Student: The target is a DUF1993 domain-containing protein, with this sequence: MTSLHDLTVPAFRRGFASLSAILTTGEAFARDTGVAESEMLDTRLIADMAPLTAQVQRASDTAKGAMVRIGGVPTVAMADDETTFAALQQRIAATLAFLDTVPRDAIDGKESTPVTLVTRSQTFEFTAQSYVLGFVLPNFYFHITTAYALLRMRGVPIGKMDYLGR

The starting minibinder is: SEEARRRLIRNMRNLVENVETNPPYDPEKALEVAELWREKYEGEEREAVDELLEIQKTSKSFDELIERIKELIAELAR

In silico complex, binder last:
């Protein structure tokens, strides 16, 4: 009944639309208050958590990685060297464009396909379905929520409905 | 140049942080990113990116990868 494509791509599109919107408000806030763009983008919640730029990059990578690992489609390489809000918006747009190229039948029907993730501490063995539900969606939302929180902490005038979508 | 070197060091430090804190590390993606960097640098900085590519291709563990990249960063920052 539930399609892996329907569980992922619409969620990514909605999340990226929200992320793009809050980044736009964050850029305007920095300009209007005289905060350096680099200061906004280098903001961290705490020293060992990644800054705002990396949160956007990691959300983008999570969405791309899901399509590549489940669908076997070629990825789009991105340099991870964004230093401006405009570059981050270009990254979001490029990620959405990539998602538009992924055929539904590359993703649907793969629910039981093995997906293996290797990390420093362990190897995770998933099916594509458990990978989506247990890693992809939680990780995607983790990073866009963290990006929201960093902007909010800086005083950007956004609320929870900006994150959830208008 | 001095600006190019600083930018490359920043990018490699971010890469190390990604390997350390952002599971899963994707070595194929990391190689593609470094190839994109190679196109942006010349001289000594490009040579450092070539060394980074070799480190990524030949490291046998995440710990070895991290340590070798940190050593490369230290050489560049000197």
């Amino acid at each position: 009944m539930t399609s892996l494509h329907d569980l992922t791509v619409p969620a990514f599109r909605r999340g990226f639309a929200s992320l793009s919107a809050i980044l736009t408000t964050g850029e305007a806030f920095a300009r209007d208050t005289g905060v350096a763009e680099s200061e906004m983008l280098d903001t961290r919640l705490i020293a060992d958590m990644a800054p705002l730029t990396a949160q956007v990059q990691r959300a983008s990578d999570t969405a791309k990685g899901a399509m590549v690992r489940i669908g076997g489609v070629p990825t789009v390489a991105m340099a991870d060297d964004e230093t401006t809000f405009a570059a981050l918006q270009q990254r979001i747009a490029a990620t959405l464009a990539f998602l538009d190229t992924v055929p539904r039948d590359a993703i649907d029907g793969k629910e039981s396909t093995p997906v293996t993730l290797v990390t420093r501490s362990q190897t995770f063995e998933f099916t594509a379905q458990s990978y989506v539900l247990g890693f992809v969606l939680p990780n995607f939302y983790f990073h866009i929520t963290t990006a929201y929180a960093l902007l909010r902490m800086r005083g950007v005038p956004i609320g929870k409905m900006d994150y959830l979508g208008r | 140049s001095e600006e190019a070197r600083r930018r490359l060091i920043r990018n490699m430090r971010n890469l190390v942080e990604n390997v350390e804190t952002n599971p899963p590390y994707d070595p194929e993606k990391a190689l593609e990113v470094a190839e994109l960097w190679r196109e942006k640098y010349e001289g000594e900085e490009r040579e450092a990116v070539d060394e980074l590519l070799e480190i990524q291709k030949t490291s046998k563990s995440f710990d070895e990868l991290i340590e070798r990249i940190k050593e490369l960063i230290a050489e560049l920052a000197r």

Where do they meet?

Tutor: The site includes the target's helical residues Asp42, Arg58, Asp61, Lys64, Arg69 and Phe135, Arg44 in a loop, the loop from Thr75 to Asp81, and the stretch from Leu117 to Arg120. The binder presents helices 1, 2 and 4 and the loop after helix 1. All structures and binding outcomes here are computed predictions, not measurements. Each round swaps binder residues in the reference, the best design so far.

Student: Would Glu17→Tyr, Asp26→Glu and Phe62→Leu strengthen the binder's grip?

Tutor: No, the predicted grip weakens greatly. In helix 1, Glu17 forms a salt bridge with the target's Arg44, which neutral tyrosine cannot replace. In helix 4, Phe62 lies against the target's Val118, Thr119 and Arg120, and the smaller leucine loses Val118. Either loss could matter, while Glu26 preserves the loop's bridge to the target's Arg69.

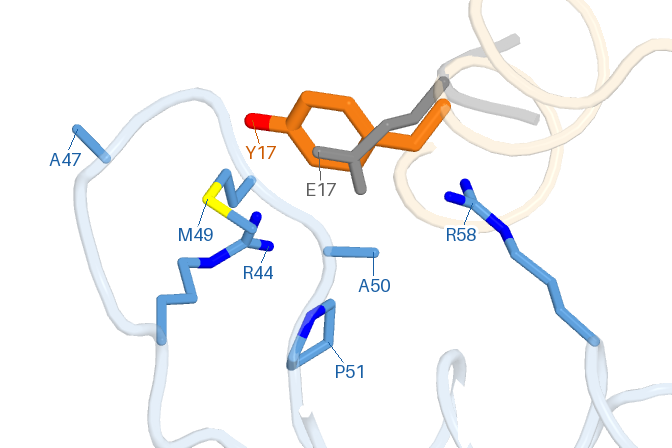
Glu17→Tyr near the target's Arg44 and Arg58, with the old side chain gray, the new one orange and target residues blue. Throughout, dashed lines are the polar contacts of just the one model drawn; the text goes by what most predictions agree on, which may be fewer bonds.

Student: Are Glu17→Asp, Phe62→Ala and Ile66→Met likely to make it stickier?

Tutor: No, likely far less sticky. Asp17 still pairs with the target's Arg44, and Met66, in helix 4, still meets its Arg120. Ala62, however, reaches only Arg120, so the missing ring is a plausible cause.

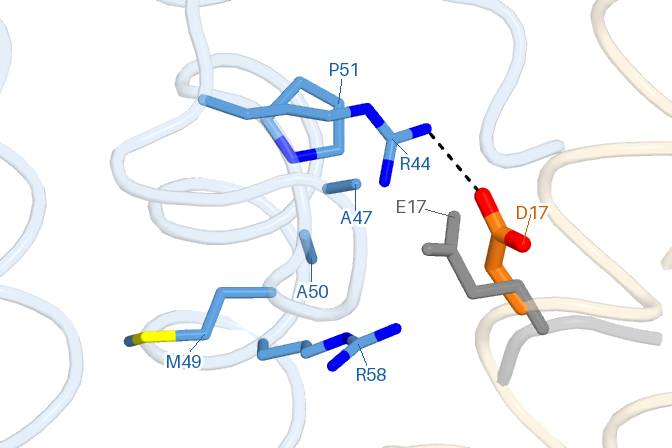
Glu17→Asp near the target's Arg44 and Ala50.

Student: Tighter or looser after Asn11→Arg, Phe62→Gln and Ile66→Gln?

Tutor: Much looser, by prediction, and the binder has no reliable placement. In the reference, Asn11 in helix 1 touches the target's Asp81, while Phe62 and Ile66 flank its Arg120. Making that hydrophobic pair polar may be costly, but the new contacts are unknown.

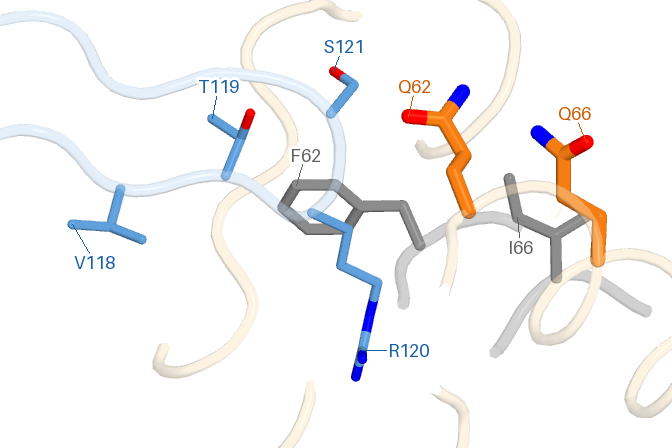
Phe62→Gln and Ile66→Gln by the target's Val118, Thr119 and Arg120.

Student: Is binding diminished with Glu17→Gln, Asn22→Ile and Phe62→Tyr?

Tutor: Yes, predicted binding is greatly diminished. Gln17 trades the bridge to the target's Arg44 for a hydrogen bond to its Asp48 backbone and contact with Ala50. Loop residue 22 leaves the target's Arg58 for Thr119 and Phe124. Tyr62 keeps the ring's contacts and adds a hydrogen bond to the target's Val118 backbone, so the new contacts apparently cannot repay the lost ones.

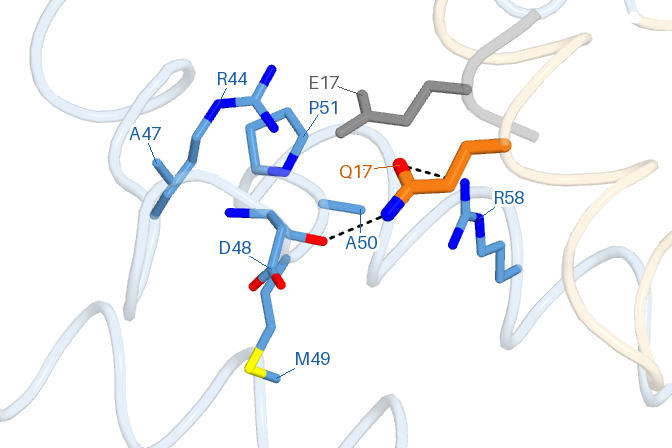
Glu17→Gln near the target's Arg44, Asp48 and Ala50.

Student: Would Tyr25→Gly, Asp26→Glu and Trp37→Lys strengthen the grip?

Tutor: No, it is expected to weaken sharply, with no dependable arrangement of the complex. Trp37, in helix 2, normally rests against the target's Ala79 and hydrogen-bonds to its backbone, a job flexible lysine may do poorly. Tyr25 only grazes the target's Val118, but glycine could loosen the loop that holds Asp26 to the target's Arg69.

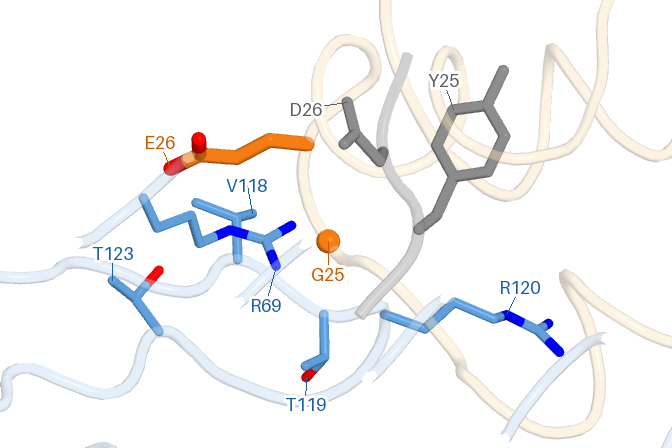
Asp26→Glu and Tyr25→Gly, laid onto the reference's pose, near the target's Arg69 and Val118.

Student: Are Glu20→Asp, Glu32→Tyr and Asp63→Glu likely to make it stickier?

Tutor: No, likely less sticky. Position 20, in helix 1, goes from brushing the target's Arg120 to forming a salt bridge with it. Glu63 in helix 4 keeps its own Arg120 bridge, and Tyr32 in helix 2 still touches the target's Ala77. These contacts don't explain the decline.

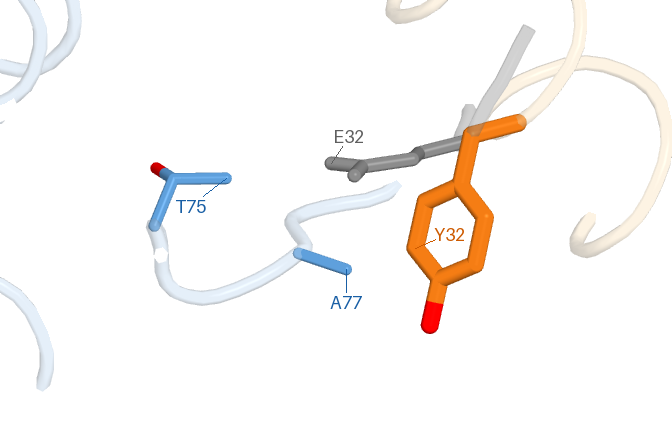
Glu32→Tyr beside the target's Thr75 and Ala77.

Student: Tighter or looser after Asn22→Tyr, Pro24→Asp and Leu36→Val?

Tutor: Neither, really, in the prediction, so the reference stays. In the loop, Tyr22 remains against the target's Arg58, while Asp24 gives up the target's Leu117, keeps Phe135 and gains a salt bridge with Arg69. In helix 2, Leu36 spans the target's Ala77, Met78 and Ala79, but shorter valine reaches only Ala79. Gains and losses may cancel.

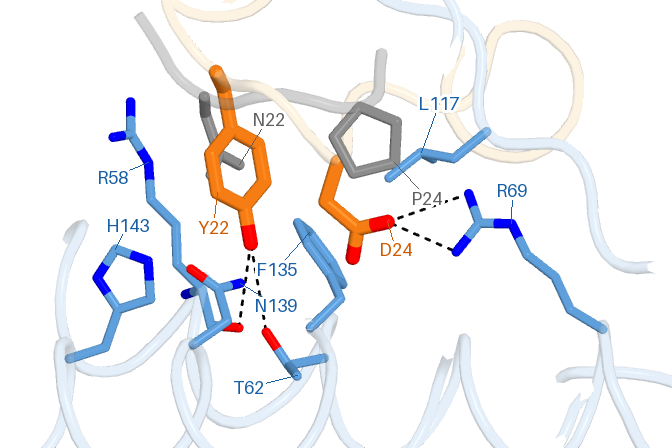
Pro24→Asp and Asn22→Tyr near the target's Arg58, Arg69 and Phe135.

Student: Is binding diminished with Glu32→Met, Phe62→Met and Ile66→Thr?

Tutor: Yes, greatly, according to the prediction, which cannot place the binder with confidence. Glu32 ordinarily touches the target's Ala77. Methionine lacks the flat face of Phe62 and threonine is smaller and more polar than Ile66, so the fit around the target's Arg120 may suffer.

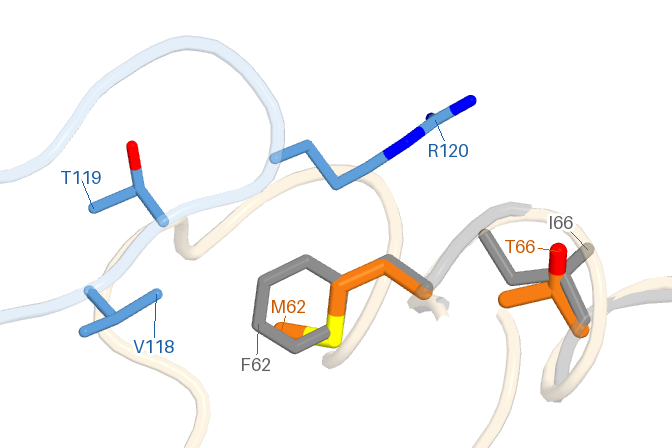
Phe62→Met and Ile66→Thr, laid onto the reference's pose, by the target's Val118, Thr119 and Arg120.

Student: Would Glu17→Ser, Glu20→Pro and Pro24→Ser strengthen the grip?

Tutor: No, the modelled grip is far weaker. Ser17 loses the bridge to the target's Arg44. Ser24 keeps the target's Phe135 but drops Leu117 without gaining a charged partner. Pro20 touches the target's Arg120, though proline may disturb the end of helix 1.

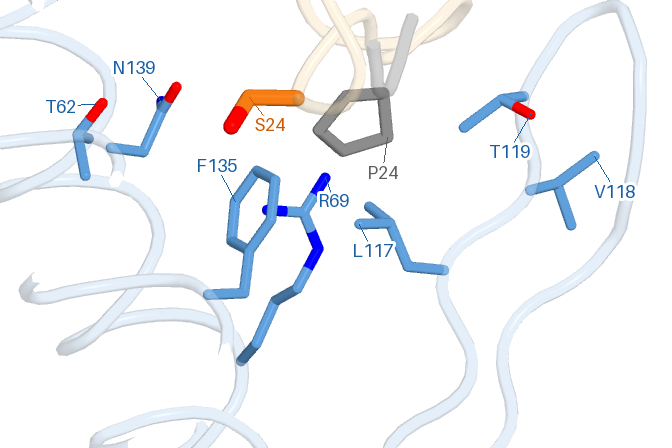
Pro24→Ser near the target's Arg69, Leu117 and Phe135.

Student: Are Asn11→Ile, Glu20→Arg and Val33→Asp likely to make it stickier?

Tutor: No, likely much less sticky. Val33, in helix 2, is a nonpolar match for the target's Ala79. Aspartate keeps that contact and hydrogen-bonds to the target's Asp80 backbone, but brings negative charges together. Ile11 stays by the target's Asp81, and Arg20 skims its Asp48. The whole binder shifts, perhaps through repulsion, and its Pro24 loses the target's Leu117 and Phe135.

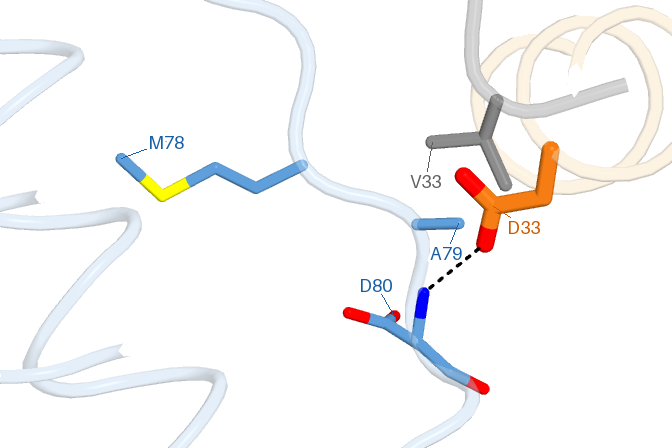
Val33→Asp beside the target's Ala79 and Asp80.

Student: Tighter or looser after Asn14→Gln, Pro24→Asp and Tyr25→Phe?

Tutor: Tighter, by prediction, and this becomes the reference. Asn14 in helix 1 has no lasting partner, whereas longer glutamine hydrogen-bonds to the target's Gln57 and Asp80 backbone. Asp24 again exchanges the target's Leu117 for a bridge to Arg69, and the binder's Pro23 moves from the target's Thr119 to Phe135. Phe25, like tyrosine, hardly meets the target. The new polar contacts probably help, but no swap is isolated.

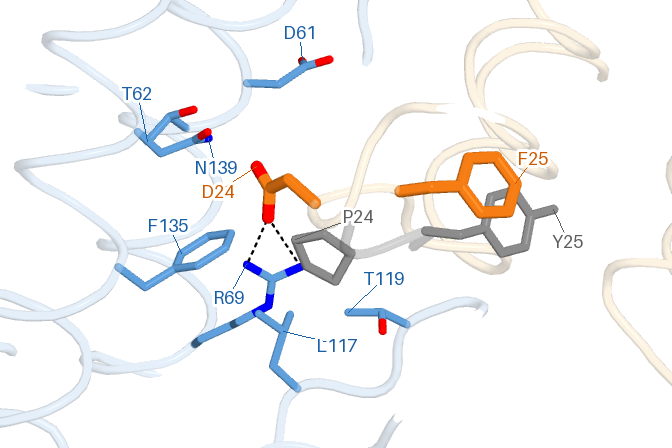
Pro24→Asp and Tyr25→Phe near the target's Arg69, Leu117 and Phe135.

Student: Is binding diminished with Glu17→Ile, Glu20→Tyr and Ile66→Tyr?

Tutor: Yes, predicted binding drops steeply. Ile17 loses the target's Arg44 and Tyr66 loses its Arg120, and neither finds another steady partner. The binder's Thr21 also loses its hydrogen bond to the target's Arg58. Tyr20 settles against Arg120, apparently too little compensation.

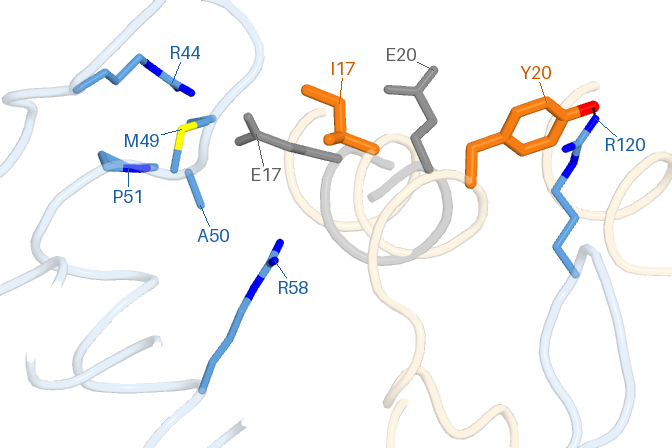
Glu17→Ile and Glu20→Tyr near the target's Arg44, Arg58 and Arg120.

Student: Would Glu20→Arg, Asn22→Arg and Leu36→Gly strengthen the grip?

Tutor: No, it is predicted to weaken greatly, leaving the binder's position uncertain. Positions 20 and 22 face the target's Arg120 and Arg58, so arginines may be repelled. Glycine also removes the side chain covering the target's Ala77 to Ala79 and could destabilize helix 2.

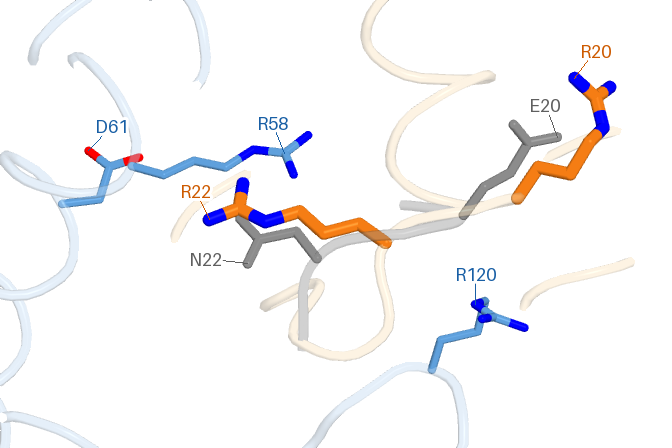
Asn22→Arg and Glu20→Arg near the target's Arg58 and Arg120.

Student: Are Asn11→Leu, Lys29→Glu and Arg78→Gln likely to make it stickier?

Tutor: Yes, likely stickier, and all three enter the reference. Lys29, in helix 2, bridges to the target's Asp61 and Asp80 but sits near its Arg91. Glutamate instead pairs with the target's Lys64 and hydrogen-bonds to Thr75, despite lying near Asp61, so this mixed patch seems to accommodate either charge. Leu11 makes fuller contact with the target's Asp81, and the binder's Asp24 adds a backbone hydrogen bond to the target's Arg69. The binder's terminal residue 78 has no steady contact either way. The credit can't be divided.

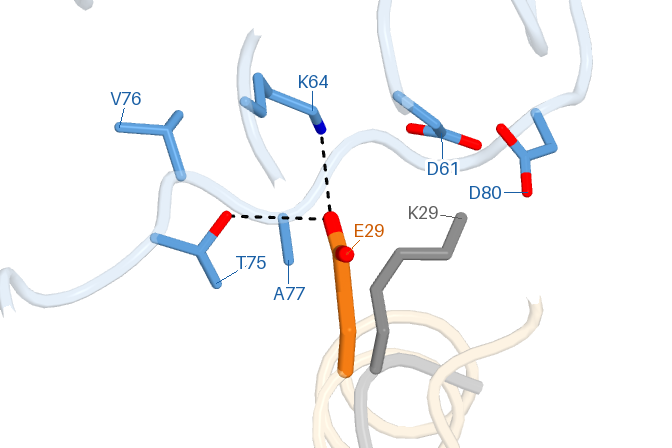
Lys29→Glu among the target's Asp61, Lys64, Thr75 and Asp80.

Student: Tighter or looser after Arg10→Phe, Thr21→Glu and Phe25→Leu?

Tutor: Far looser, as modelled. In helix 1, Phe10 forfeits arginine's salt bridge with the target's Asp42, while Glu21 replaces a hydrogen bond to its Arg58 with a bridge. Leu25 stays peripheral, and the binder's Glu29 no longer nestles against the target's Thr75. Losing the Asp42 pairing may outweigh the gain.

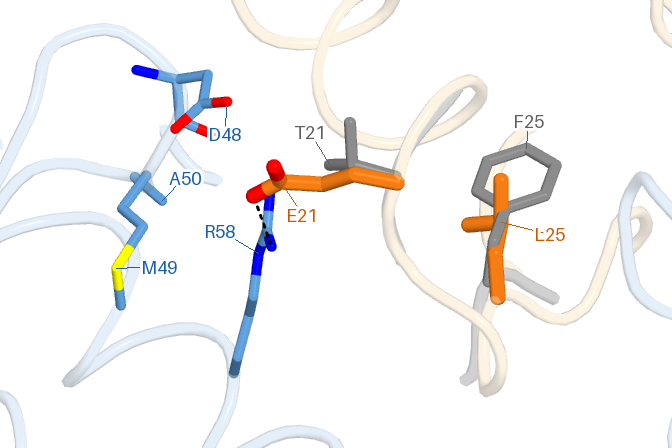
Thr21→Glu and Phe25→Leu, with the target's Asp48, Ala50 and Arg58.

Student: Which design is best overall?

Tutor: The one carrying Asn11→Leu, Asn14→Gln, Pro24→Asp, Tyr25→Phe, Lys29→Glu and Arg78→Gln. It is predicted to bind far better than the start, with a confidently modelled interface: SEEARRRLIRLMRQLVENVETNPDFDPEEALEVAELWREKYEGEEREAVDELLEIQKTSKSFDELIERIKELIAELAQ

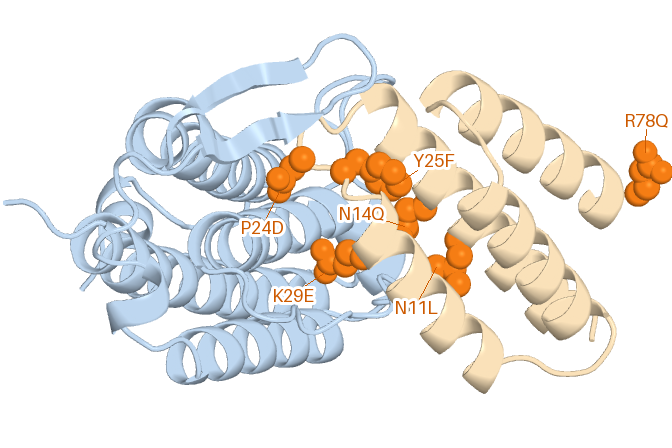
The final complex, target pale blue and binder pale orange, with side chains that differ from the start as orange spheres.

Student: What does this target want from a binder?

Tutor: The predictions favor complementary charges: the binder's Arg10, Glu17, Asp24, Glu29, Lys40 and Asp63 meet the target's Asp42, Arg44, Arg69, Lys64, Asp81 and Arg120, respectively. They favor neutral polar side chains in between, with the binder's Gln14 reaching the target's Asp80 backbone, and its Asn18, Thr21 and Asn22 at the target's Arg58.

Hydrophobic side chains supply the rest: the binder's Val33, Leu36 and Trp37 over the target's Ala77 to Ala79, Leu11 against Asp81, Pro23 against Phe135, and Phe62 and Ile66 by Arg120.

Every round replacing the binder's Glu17 or Phe62 fares far worse, even with similar residues. The predictions also discourage placing like charges at binder positions 20, 22 and 33, stripping side chains to glycine, and counting on an added salt bridge to repay lost contacts. Since the swaps always come in groups, each preference remains an inference.